Designing a minibinder against FlhD

The target is FlhD, a flagellar transcriptional activator from Trinickia symbiotica. The site spans several helices and loops, mixing hydrophobic side chains with polar and charged ones.

Target sequence: MSCDIHQSIQEINRSYLALVQRILRDDRAEGMATLGLSAPLAELLVELSEDQTQKLAARDQLICLFRFTDRAVLGGLADRGRQLAKTAA

Starting binder, 65 residues in three helices: SPKRALRIEKKILKVIKKTASSNAKRIVQEAIDEVDFLLSQEDEEALAEMIEEYNNELENLIRNL

Computed backbone of the complex, before any changes:
């Protein structure tokens, strides 16, 4: 049960890393700008070894946006959004 | 801009969803829904800060592999 979810997360992480690496290899500067990546991070992602890629993919959390680790940040964004909607509306 | 980065993230997730297994499709759809929630936010400074935190966390993770 939890193993099935973890394997699905690993599958997603592998696919995500492969797509991000392809984007960065096709055009580093454009890829960085469109993905919102810093130059140091983009360099690290492009230079990932096979071993590093497997370790990243093996996480039990999605590496795209750190969705599960960022829930407190998402809650804070929702609070800020309500304040700004009051002034923007 | 932070919203442009989020729109690209959504496109990446949609590509992943097309070839994902059934269980992975559900998880990717949840991630897409989170990106859509972020896209609905008006506080672009907060979105940029979140992306910066994501970048920092991922950079630190890779450096410690």
């Amino acid at each position: 049960m939890s193993c099935d979810i973890h394997q699905s997360i690993q599958e997603i992480n592998r696919s995500y890393l492969a797509l991000v690496q392809r984007i960065l290899r096709d055009d580093r500067a454009e890829g960085m700008a469109t993905l919102g990546l810093s130059a140091p991070l983009a360099e690290l992602l492009v230079e990932l070894s096979e071993d590093q890629t497997q370790k990243l993919a093996a996480r039990d959390q999605l590496i795209c946006l750190f969705r599960f680790t960022d829930r407190a940040v998402l809650g804070g964004l929702a609070d800020r959004g309500r304040q700004l909607a009051k002034t923007a509306a | 801009s932070p919203k442009r980065a989020l729109r690209i993230e959504k496109k990446i997730l949609k590509v992943i969803k097309k070839t994902a297994s059934s269980n992975a499709k559900r998880i990717v759809q949840e991630a897409i829904d989170e990106v859509d929630f972020l896209l609905s936010q008006e506080d672009e400074e907060a979105l940029a800060e979140m992306i910066e935190e994501y970048n920092n966390e991922l950079e630190n993770l890779i450096r410690n592999l």

Every structure and outcome here is computed, and none is measured. Each step mutates the parent, the best design so far, and is compared with it. Mutations always refer to the binder.

1. Problem: How does V28W, in helix 2, fare? Solution: It comes out far behind in the prediction. Tryptophan keeps valine's contact with target I12 and reaches target C64, but helices 1 and 3 lose some packing. The bulky ring probably crowds the interface.

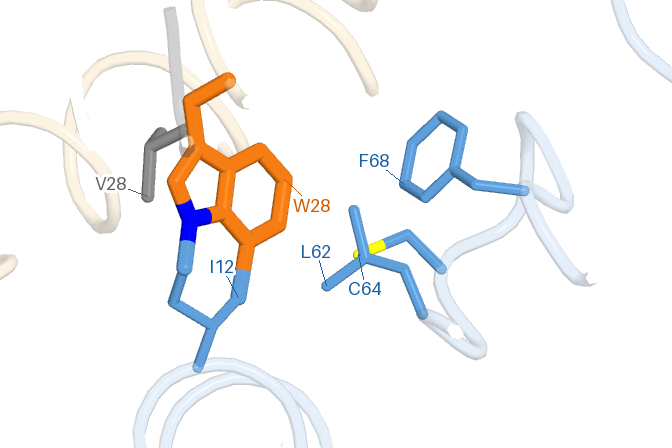
V28W near target I12, L62 and C64, with the old side chain gray, the new one orange and target residues blue. Each close-up shows one of several predicted models, with close polar atoms joined by dashes; the description keeps to bonds found in a majority of the models.

2. Problem: What does the loop mutation E42L do? Solution: The prediction is level, so the parent stays. Glutamate has no steady partner, while leucine rests against target A78. Other contacts come and go, with no net benefit.

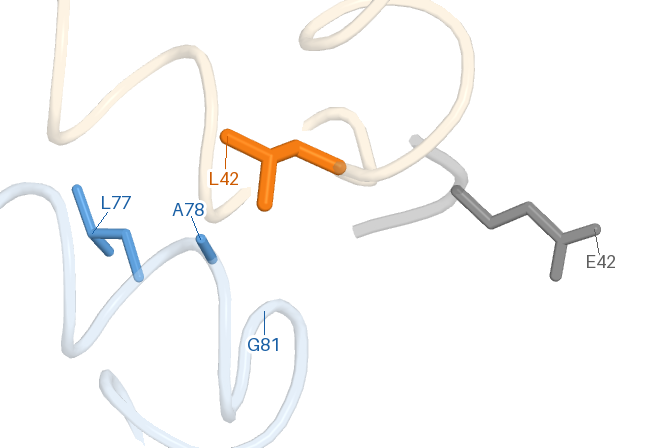
E42L near target L77 and A78, with the old binder laid onto the new pose.

3. Problem: What follows from L38S in helix 2 with I62E in helix 3? Solution: The pair falls far behind, with no reliably predicted placement. In the parent, binder L38 grazes target L74 and L77, while binder I62 nestles among target L44, L45, L48 and L56. Burying a charge there is the likelier problem, though this step cannot separate the mutations.

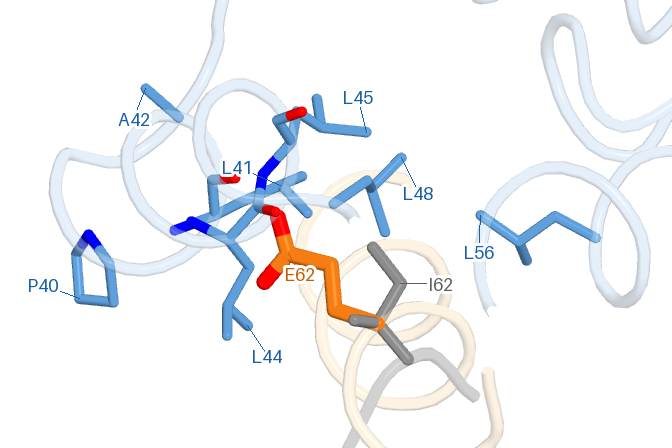
I62E near target L44, L45, L48 and L56, with the variant laid onto the parent's pose.

4. Problem: How do E34Q in helix 2 and E53S in helix 3 compare with the parent? Solution: They come out even and are not kept. Position 34 trades a salt bridge with target R67 for a hydrogen bond to the backbone of target T69. Position 53 loses a faint contact with target V73.

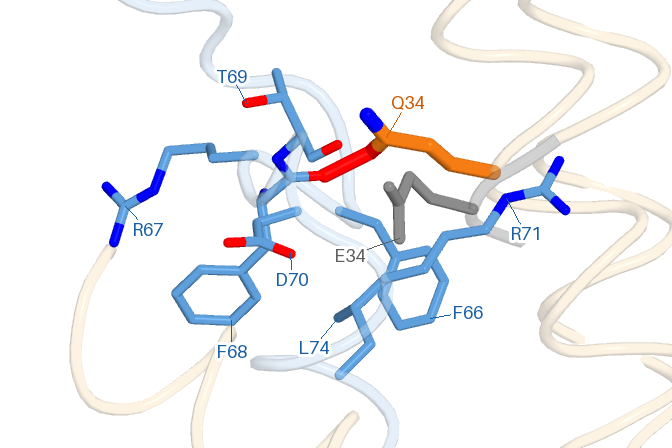
E34Q beside target R67 and T69.

5. Problem: What is the effect of E9V, in helix 1? Solution: The prediction hardly moves, and the parent stays. Valine keeps glutamate's packing against target L65 but loses its contact and hydrogen bond with target Y16, suggesting that bond is dispensable.

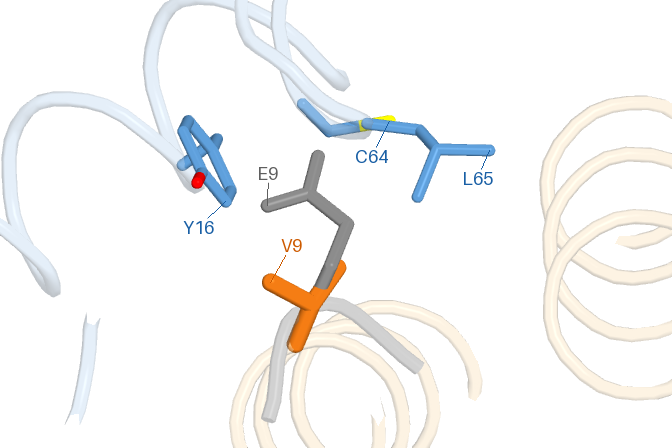
E9V beside target Y16, C64 and L65.

6. Problem: What about E9Q in helix 1 with A31V in helix 2? Solution: The pair ties in the prediction and is set aside. Glutamine retains the hydrogen bond to target Y16 and adds one to the backbone of target L35. Valine, like alanine, only brushes the target around L62.

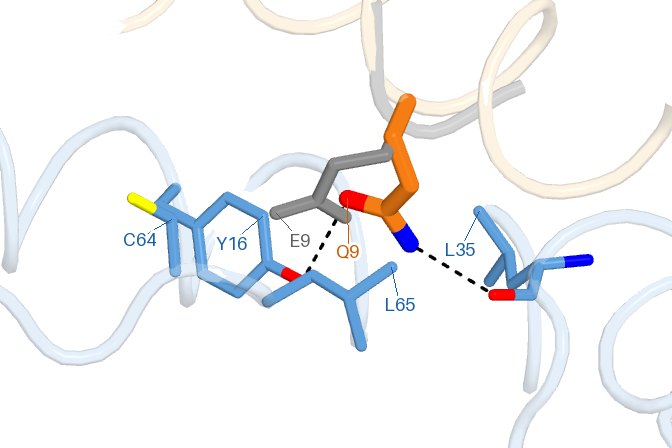
E9Q near target Y16, L35 and L65.

7. Problem: How do I16A in helix 1 and L58Q in helix 3 fare? Solution: They come out far behind, and the modelled binder shifts. Position 16 leaves target S15, Y16 and L19 for target I12. Position 58 still meets target L41, now with a polar side chain. Either loss of hydrophobic surface could be responsible.

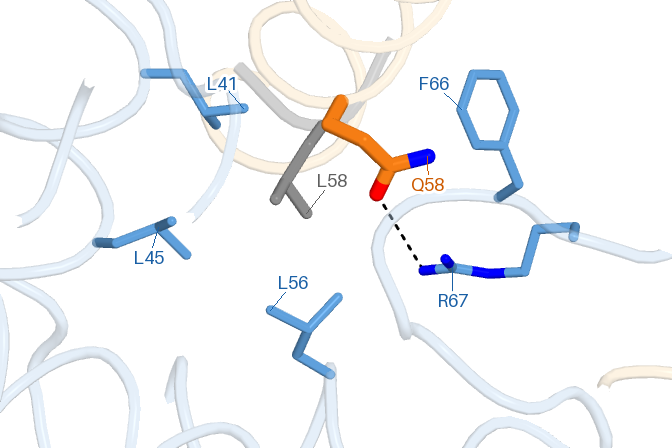
L58Q near target L41, L45 and F66.

8. Problem: What happens with E42R, in the loop? Solution: It comes out level, leaving the parent in place. Neither side chain holds a steady target contact, which probably explains why reversing the charge matters so little.

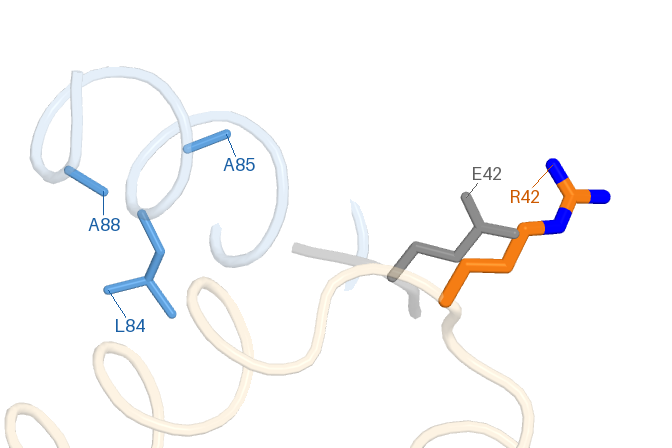
E42R with target L84, A85 and A88.

9. Problem: Where does the loop mutation A20L land? Solution: It draws even in the prediction and is not kept. Alanine skims target E11, whereas leucine lies against target E11 and I12. Binder I27 meanwhile loses target L62, perhaps cancelling any gain.

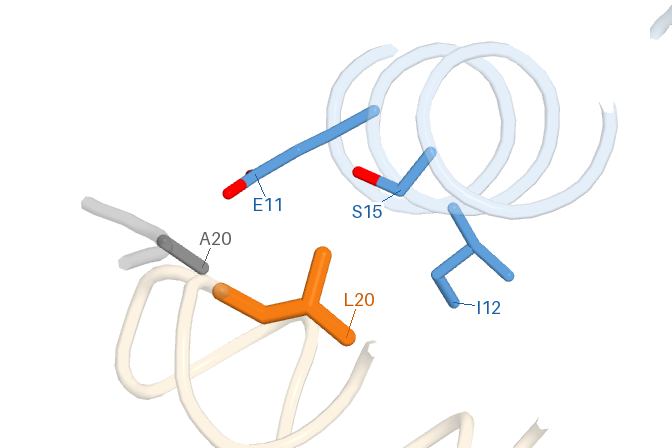
A20L beside target E11, I12 and S15.

10. Problem: What does I16Y do in helix 1? Solution: The prediction puts it behind. Tyrosine gains target I12 and hydrogen bonds to the backbone of target S15 and Y16, but gives up isoleucine's contact with target L19. Other helix 1 contacts disappear too, suggesting that the larger ring unsettles this helix's fit.

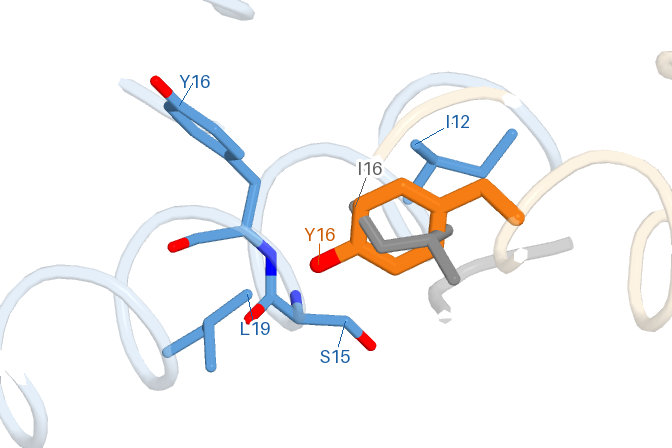
I16Y among target I12, S15, Y16 and L19.

11. Problem: How do A31T in helix 2 and E42F in the loop fare? Solution: They finish level, and the parent stays. Threonine remains as marginal a contact as alanine. Phenylalanine finds target L77 where glutamate had no partner, but extra packing from this loop again brings no predicted advantage.

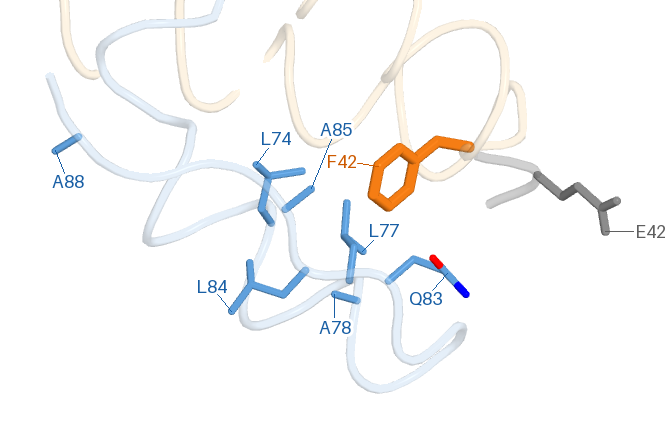
E42F near target L74, L77 and A78.

12. Problem: What comes of V28Y in helix 2 with L65I at the C-terminus? Solution: The pair comes out far behind, and its predicted placement is uncertain. In the parent, binder V28 meets target I12, and binder L65 meets target Q52, K55 and L56. Step 1 makes the aromatic ring a suspect, but L65I may contribute.

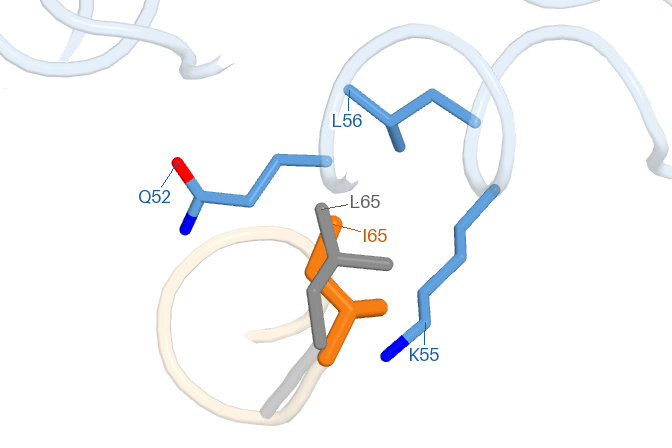
L65I with target Q52, K55 and L56.

13. Problem: How does I16E, in helix 1, compare? Solution: It trails the parent in the prediction. Glutamate touches target I12 and hydrogen bonds to target S15, abandoning isoleucine's packing against target Y16 and L19. Alanine and tyrosine also lose target L19, so this spot seems to suit a medium-sized aliphatic side chain.

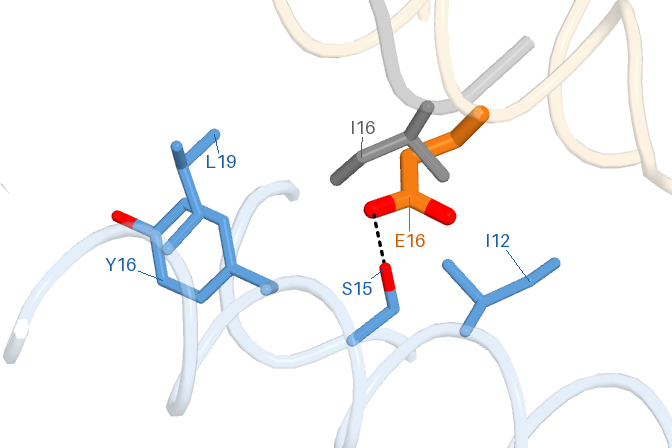
I16E among target I12, S15, Y16 and L19.

14. Problem: What is the effect of E9L, in helix 1? Solution: It comes out ahead in the prediction and becomes the parent. Leucine loses glutamate's hydrogen bond and only grazes target Y16, C64 and L65, while binder N55 gains a hydrogen bond to the backbone of target S38. Charge removal alone seems insufficient, since the valine and glutamine variants are level. The contacts do not clearly explain the gain.

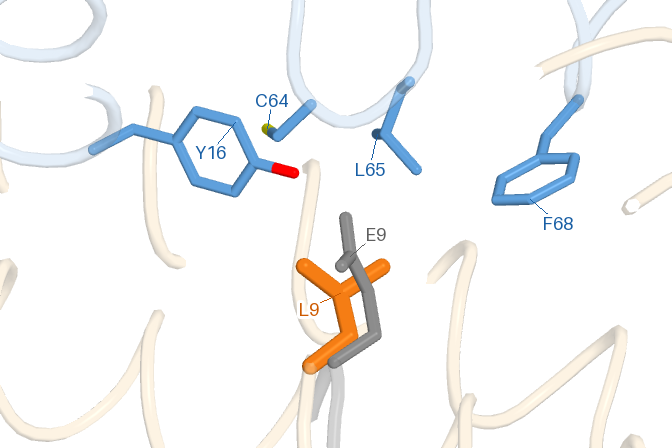
E9L near target Y16, C64 and L65.

15. Problem: What does L6A do in helix 1? Solution: The prediction is about unchanged, so it is not kept. Leucine has no steady contact and alanine scarcely reaches target F66, consistent with a peripheral position.

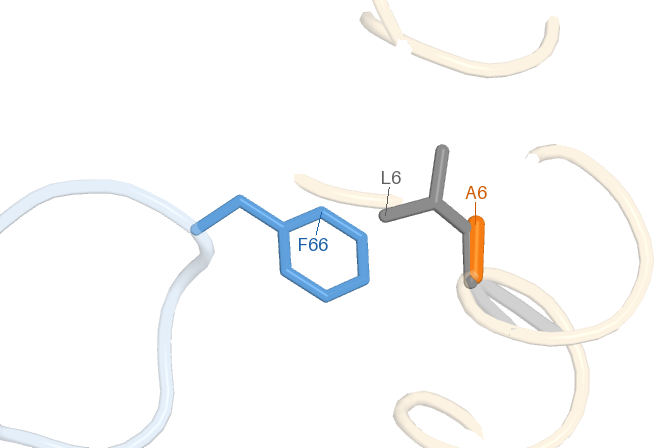
L6A near target F66, with the old binder laid onto the new pose.

16. Problem: How does I62E, in helix 3, fare alone? Solution: It lands far behind, with no dependable modelled placement. Isoleucine sits among target L44, L45, L48 and L56, which offer a carboxylate no charged or polar side chain. This mutation alone could therefore account for step 3.

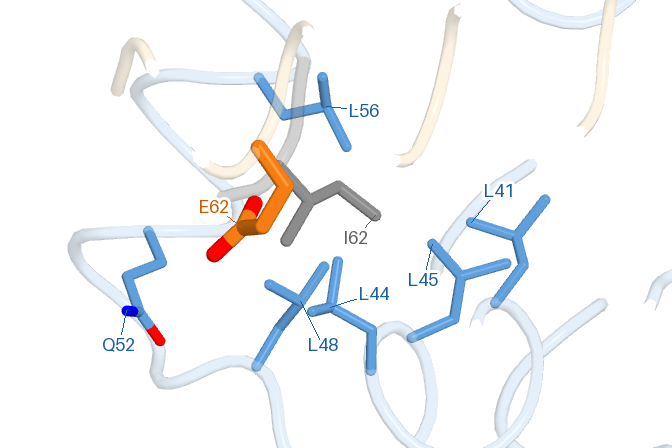
I62E with target L44, L45, L48 and L56.

17. Problem: What about I62P at the same position? Solution: The prediction places it far behind. Proline keeps target L44 and L48 but loses target L45 and L56. Being nonpolar is apparently not enough, as proline has less reach than isoleucine and tends to disrupt helices.

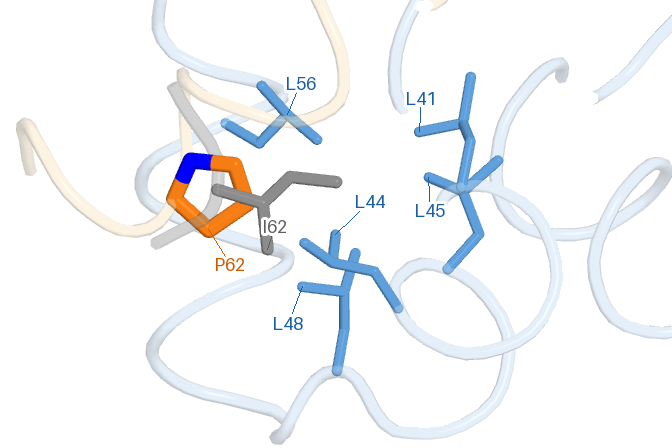
I62P among target L44, L45, L48 and L56.

18. Problem: What follows from I8M in helix 1 with N23I in helix 2? Solution: The pair comes out ahead in the prediction, and both are carried forward. Position 8 extends its contact from target T34 to include target I23 and L35, plausibly through methionine's flexible reach. Position 23 settles against target D4 and S8, which asparagine only skimmed, and binder R4 gains a salt bridge with target E30. Neither mutation can be credited alone.

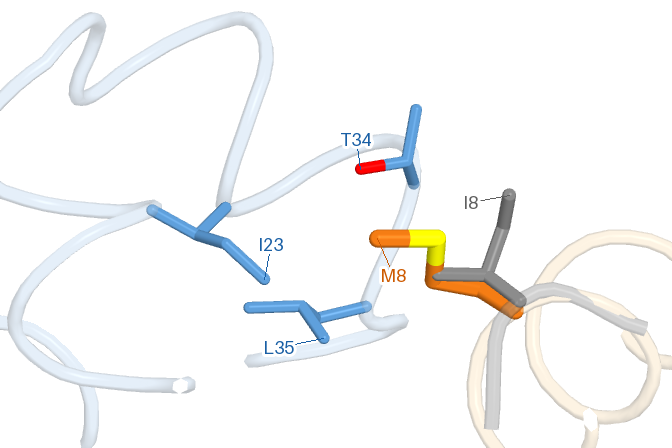
I8M beside target I23, T34 and L35.

19. Problem: How do I23R in helix 2 and N55Q in helix 3 fare? Solution: They come out behind in the prediction. Arginine keeps target D4 but loses target S8, and binder M8 loses target I23. Glutamine preserves asparagine's hydrogen bonds to the backbone of target G36 and S38. That points tentatively to I23R, though N55Q is not ruled out.

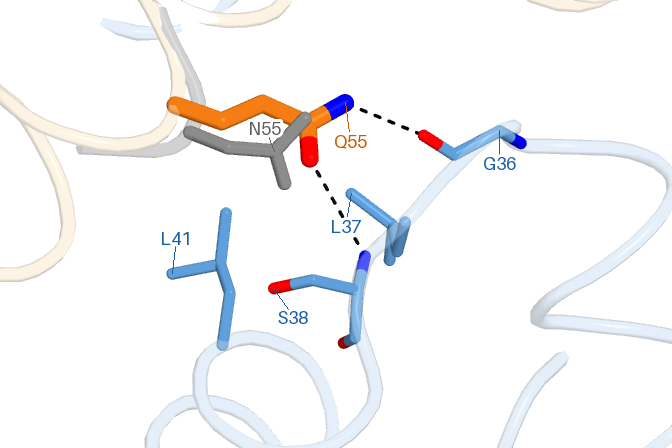
N55Q beside target G36, L37, S38 and L41.

The best design, from step 18, carries I8M, E9L and N23I. It comes out far ahead of the start, with a confidently predicted interface.

Final sequence: SPKRALRMLKKILKVIKKTASSIAKRIVQEAIDEVDFLLSQEDEEALAEMIEEYNNELENLIRNL

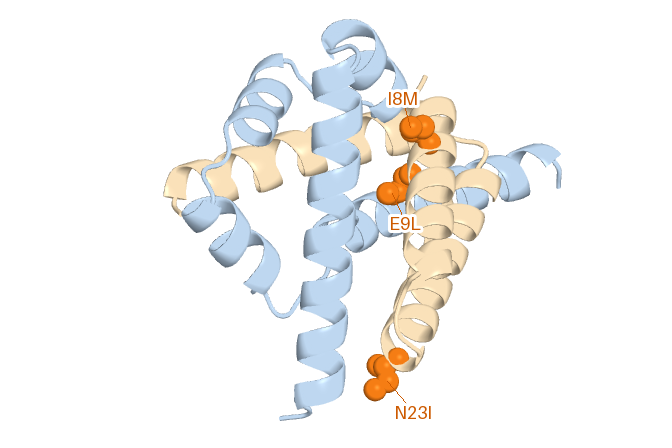
The final complex, with the target pale blue, the binder pale orange and the I8M, E9L and N23I side chains as orange spheres.

The predictions favor a largely hydrophobic interface with closely fitted side chains. Binder position 62 prefers isoleucine against the target's leucine cluster, position 16 prefers isoleucine against target Y16 and L19, and position 28 prefers compact valine beside target I12. Binder I12, L58, L61 and L65 add packing, while binder S21, Y54 and N55 supply hydrogen bonds, though none of these is tested alone. Leucine at binder position 9 is favored, as is methionine at 8 paired with isoleucine at 23.

The predictions disfavor glutamate or proline at binder position 62, glutamate or tyrosine at 16, and large aromatic rings at 28. They are largely indifferent to the mutations tried at 6, 20, 31, 34, 42 and 53, even when these add a contact.